The surface covered by this nanobody lay on a DUF2188 domain-containing protein from Bacteroidota. It consisted of strands rich in charged side chains, bordered by two largely polar loops.

Target: MSLDNYDMYKDGDNWAIKKRGNDKNTKVFKDLNKTEATQQAAALLKEKGNASLKIRKENGQIQEERTYPRSADPKNSPG

Starting nanobody: QVQLVETGGGLVQPGGSLRLSCAASGFTFSETAMGWARQVPGKGLEWVSYIISPTTKFYQDSVKGRFTISRDNAKSTVYLQMNSLKPEDTAVYYCATEGYTSTGDNGFVSWGQGTQVTVSS

Every structure and binding outcome described here was predicted by computation, and none was measured. Residues are numbered sequentially along each chain, without an antibody numbering scheme.

In the starting model, the binder's CDR2 spanned much of the site. Its Ile52 rested against target Asp7, Arg20 and Arg56, while its Ser53, Thr55 and Thr56 hydrogen-bonded to target Lys18. Binder Tyr50 and Phe58 covered the target loop from Asn59 to Gln61, and Glu98 in CDR3 formed salt bridges with target Arg20 and Arg56. Each mutant was made from the best design so far, called the parent.

## Mutant 1

With Y50P, E98P and N106Y, the nanobody was predicted to bind far more weakly than the starting design. No reliable pose emerged, so the cause could only be inferred. Proline could supply neither the ring that binder Tyr50 laid on target Gly60 and Gln61 nor the charge that Glu98 offered the target arginines, and it may also have strained the backbone.

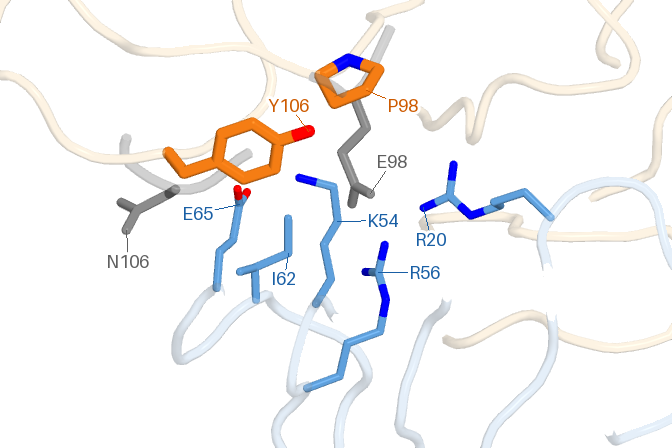
N106Y and E98P are laid onto the parent's pose near target Arg20, Arg56 and Ile62, with old side chains gray, new ones orange and target residues blue. In every panel, a dashed line is a polar contact in that particular model; the discussion ignores those that don't recur across predictions.

## Mutant 2

G99L and S102Y, both in CDR3, made binding less likely, by the model. Binder Gly99 had grazed target Lys54 and Ile62, and Ser102 had leaned on target Lys75. The larger side chains may have been hard to accommodate, but the mutant could not be placed with confidence.

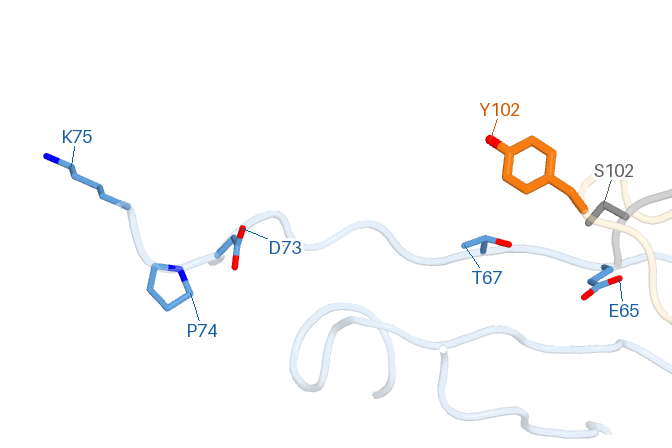
S102Y is shown near target Asp73, Pro74 and Lys75.

## Mutant 3

After T55S and S102G, the modelled interface improved. In CDR2, Ser55 kept the hydrogen bond to target Lys18 and added bonds to target Asp23, which binder Ser53 and Pro54 now also reached. Shedding threonine's methyl group may have let the loop settle closer. Gly102 gave up the contact with target Lys75, and its share in the gain was unknown. Both mutations were carried forward.

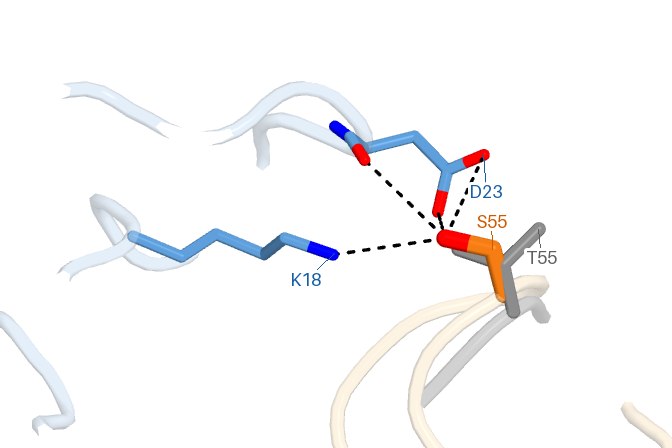
T55S is shown with target Lys18 and Asp23.

## Mutant 4

The S53Y and Y100V mutant was predicted to bind far more weakly than its parent. Binder Tyr53 hydrogen-bonded to target Asp7 and the Lys18 backbone but lost serine's bond to Asp23, while binder Glu31, Ile52 and Pro54 each lost packing. The ring probably made its own contacts by displacing its neighbours. Position 100 had no steady partner before or after.

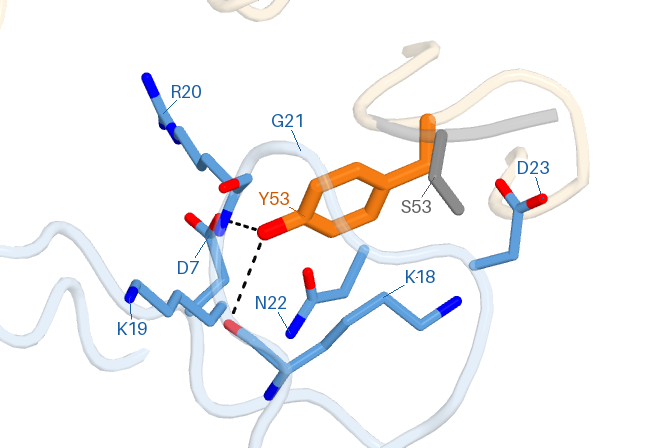
S53Y appears among target Asp7, Lys18, Arg20 and Asp23.

## Mutant 5

S53H was paired with Y100P, and the modelled interface deteriorated. Like tyrosine, the binder's His53 exchanged target Asp23 for Asp7 and lay against Lys18 and Arg20, and binder Glu31 and Ile52 again lost packing. Pro100 found no lasting contact. The repeated pattern suggested that a ring fitted poorly at position 53.

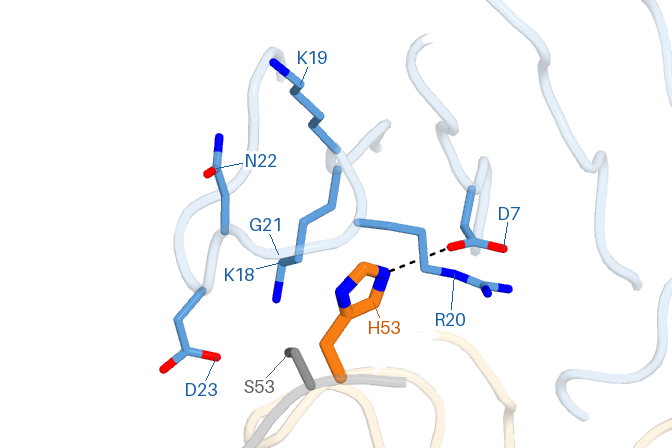
S53H is drawn beside target Asp7, Lys18, Arg20 and Asp23.

## Mutant 6

A33W and T101D left the nanobody much less likely to bind, by the model, and without a dependable pose. Ala33 in CDR1 had just brushed target Arg20 and Arg56, where tryptophan might crowd the salt bridges. Thr101 in CDR3 had hydrogen-bonded to target Glu65, which an aspartate would be expected to repel.

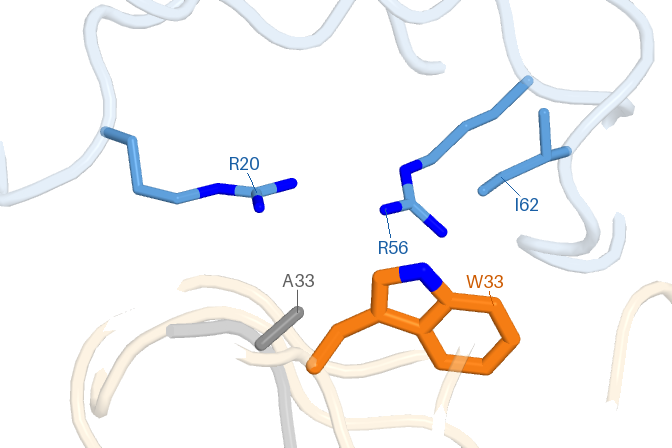
A33W is shown with target Arg20, Arg56 and Ile62.

## Mutant 7

S30R, I52N and F58V together gave far weaker predicted binding. Binder Ser30 had only skimmed target Gly21, whereas Ile52 had packed against target Asp7 and Arg56, and Phe58 against target Tyr9, Asn59 and Gly60. Making one CDR2 packing residue polar and shrinking the other plausibly explained the loss, although the new pose was too uncertain to check.

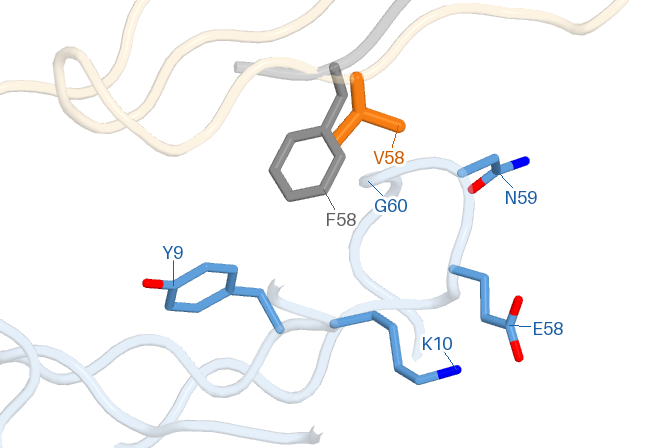
F58V appears next to target Tyr9, Asn59 and Gly60.

## Mutant 8

With P54T, F58Y and Y100H, the modelled interface deteriorated sharply, leaving no trustworthy arrangement. Binder Pro54 had rested on target Asp23 and may have held the CDR2 turn in shape. The extra hydroxyl at binder position 58 might also have lacked room beside target Tyr9. Neither effect could be separated from that of Y100H.

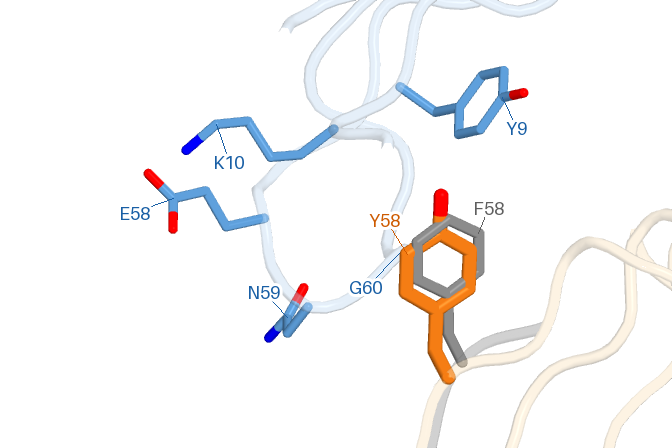
F58Y is drawn with target Tyr9, Asn59 and Gly60.

## Mutant 9

P54G and T101E made binding far less likely, by the model. Binder Glu101 replaced a hydrogen bond to target Glu65 with a close approach of two negative charges. In CDR2, both Gly54 and Ser53 lost touch with target Asp23. Repulsion and a looser turn probably outweighed a new backbone bond from binder Gly102 to target Glu65.

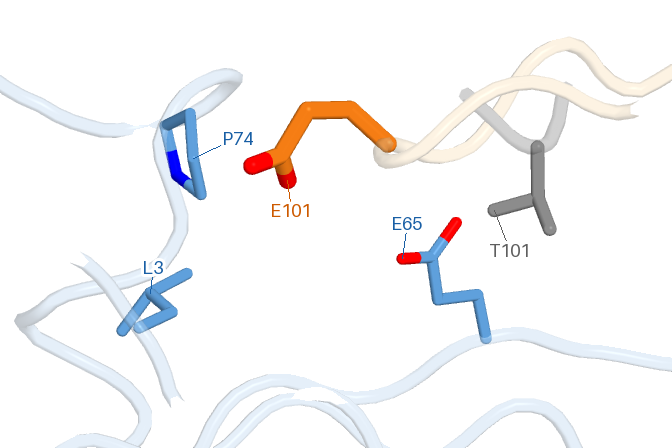
T101E is shown near target Leu3, Glu65 and Pro74, with the parent laid onto the new pose.

## Mutant 10

S53N, Y100P and N106F left predicted binding about unchanged. Binder Asn53 traded serine's bonds with target Lys18 and Asp23 for bonds to the backbone of Lys19 and Asn22, while still touching Lys18. Binder Pro100 and Phe106 made only glancing contacts. Binder Glu98 was no longer close to the like-charged target Asp7, but packing lost by binder Glu31 and Trp47 may have offset that relief. The parent was retained.

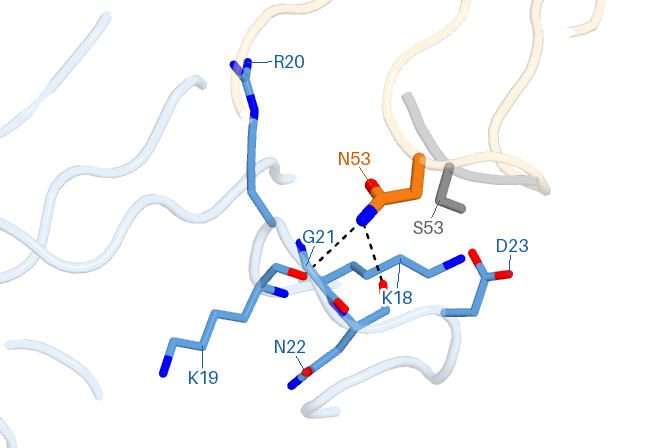
S53N is shown with target Lys18, Lys19, Asn22 and Asp23.

## Mutant 11

Carrying T32Q and T56L, the nanobody was predicted to bind more weakly. In CDR2, Leu56 still lay on target Tyr9 but had no hydroxyl for Lys18, and Gln32 in CDR1 lost a faint contact with target Arg20. The pose shifted, adding some packing elsewhere but parting framework Trp47 from target Asn59 and Gln61. Threonine's mixed polar and nonpolar character seemed better suited to position 56.

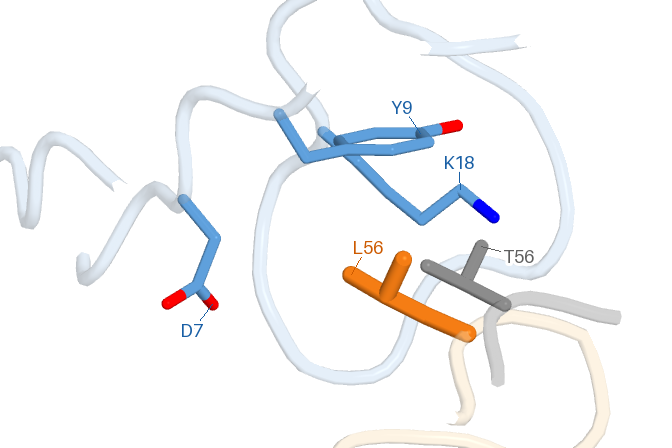
T56L appears beside target Asp7, Tyr9 and Lys18.

## Mutant 12

Y50W, F58M and G99D caused a large deterioration in the modelled interface, and no convincing pose remained. Both binder rings covering the target loop around Gly60 had been replaced, one by a bulkier ring and one by a flexible chain, which may have spoiled the fit. The loss of glycine's flexibility in CDR3 could also have contributed.

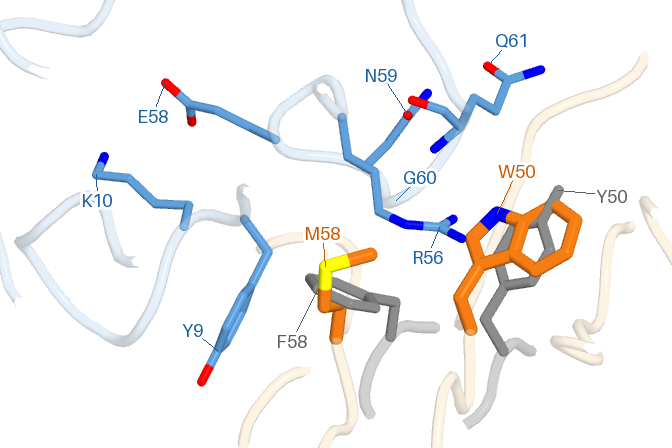
F58M and Y50W are drawn with target Tyr9, Asn59, Gly60 and Gln61.

## Mutant 13

The combination of Y50R, S53N and N106F was predicted to bind more tightly. In a shifted pose, binder Arg50 preserved the packing on target Gly60 and Gln61 and added a hydrogen bond to the Asn59 backbone. Binder Asn53 again bonded to the backbone of target Lys19 and Asn22. Phe106 in CDR3, replacing an unengaged asparagine, settled against target Lys54, Ile62 and Glu65.

Mutant 10 had shared S53N and N106F without benefit, so the difference lay in gaining Arg50, avoiding Pro100, or both. This mutant became the parent.

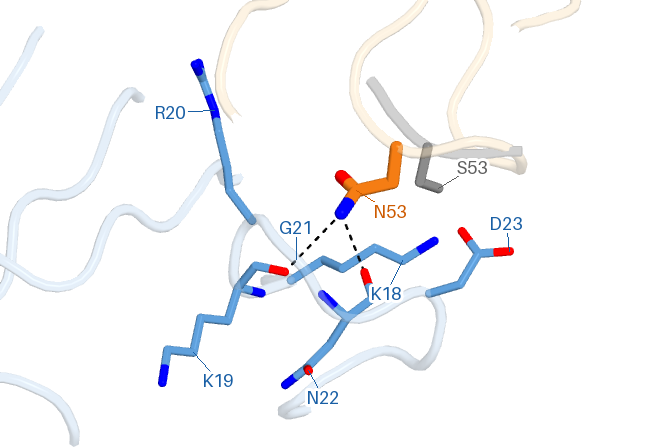
S53N is drawn alongside target Lys18, Lys19, Asn22 and Asp23.

## Mutant 14

Adding E31Q and Y100K improved the modelled interface. In CDR1, Gln31 kept its backbone bond to target Arg20, packed against that residue, and gained hydrogen bonds to its backbone and to target Asn5. An amide can donate hydrogen bonds that a carboxylate cannot, which likely helped. Binder Lys100 lost tyrosine's contact with target Pro78, though its charge might still have mattered. Both mutations were kept.

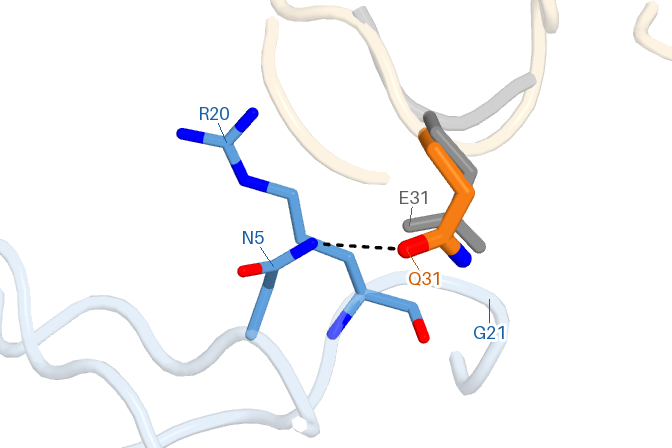
E31Q is shown with target Asn5, Arg20 and Gly21.

## Mutant 15

With R50K and the reversion N53S, the nanobody was about as likely to bind as its parent, by the model. Binder Lys50 lost arginine's hold on the target loop and sat near the positive target Arg56, while binder Ser53 recovered its bonds to target Lys18 and Asp23. These changes, with other gains and losses nearby, may have cancelled. Neither mutation was adopted.

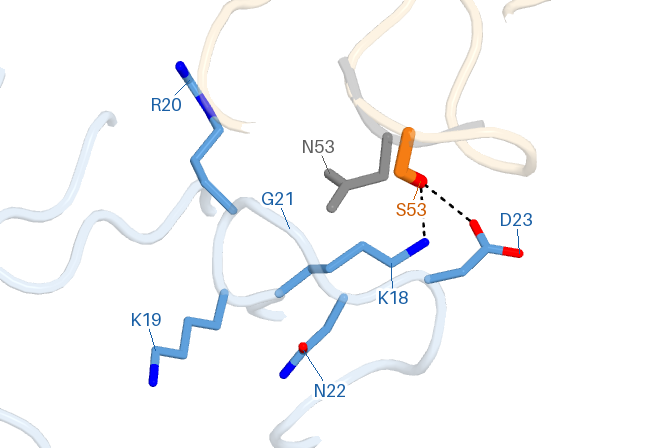
N53S appears with target Lys18, Lys19, Asn22 and Asp23.

## Mutant 16

I52P, S55G and E98S weakened predicted binding greatly. They removed the binder's isoleucine from beside target Asp7, Arg20 and Arg56, its hydroxyl from Lys18 and Asp23, and its negative charge from the two arginines. The binder's placement became uncertain, and any of these losses could have been responsible.

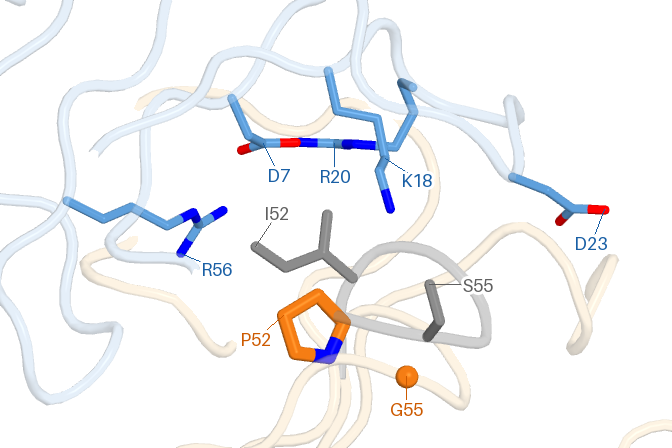
I52P and S55G are shown among target Asp7, Lys18, Arg20, Asp23 and Arg56.

## Mutant 17

After R50Y, I52Q and E98V, the modelled interface deteriorated severely and yielded no credible pose. Tyrosine had served at binder position 50 in earlier parents, so suspicion fell mainly on the other mutations. Gln52 made a packing position polar, and Val98 could not pair with target Arg20 and Arg56.

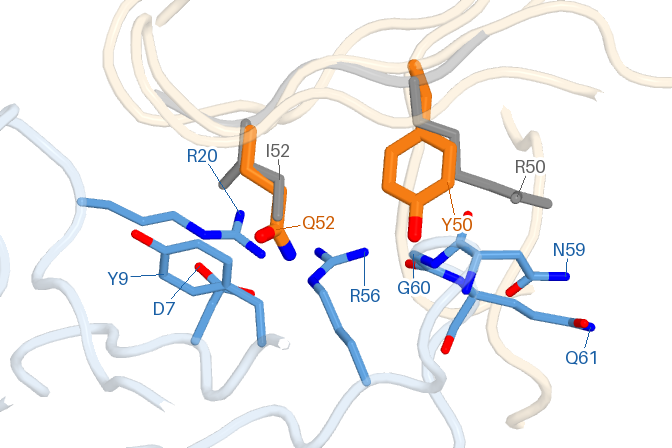
R50Y and I52Q are laid onto the parent's pose near target Asp7, Arg20, Arg56, Gly60 and Gln61.

## The final design and the target's preferences

Mutant 14 was the best design overall, carrying E31Q, Y50R, S53N, T55S, Y100K, S102G and N106F. It was predicted to bind far more tightly than the starting nanobody, with a confidently modelled interface.

Final nanobody: QVQLVETGGGLVQPGGSLRLSCAASGFTFSQTAMGWARQVPGKGLEWVSRIINPSTKFYQDSVKGRFTISRDNAKSTVYLQMNSLKPEDTAVYYCATEGKTGTGDFGFVSWGQGTQVTVSS

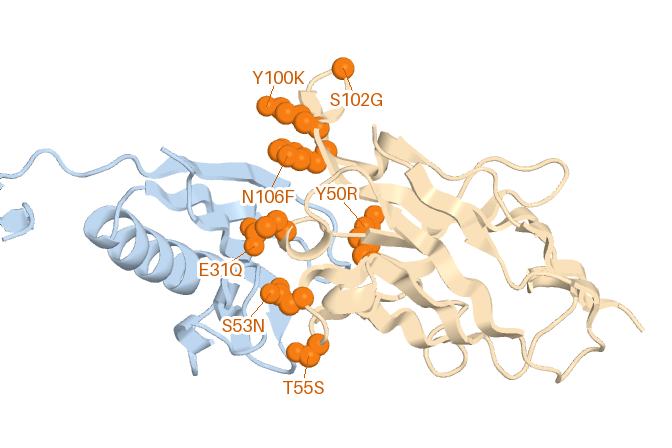
The whole final complex shows the target in pale blue and the binder in pale orange, with side chains that differ from the start as orange spheres.

The predictions favored a binder core of nonpolar Ile52 against target Asp7, Arg20 and Arg56, acidic Glu98 paired with those arginines, and aromatic Phe58 on target Tyr9, Asn59 and Gly60. Every mutant that altered this core fared far worse, although each carried other mutations too.

Around the core, they favored small polar side chains facing target Lys18 and the adjoining loop: asparagine or serine at binder position 53, serine at 55 and threonine at 56, with proline retained at 54. At the edges, the best model used an amide at 31 for target Asn5 and Arg20, arginine at 50 along target Asn59 to Gln61, and phenylalanine at 106 over target Ile62, though none was tested alone. The predictions argued against rings at binder position 53, acids at 101 beside target Glu65 and, more tentatively, larger side chains at 33 and 99.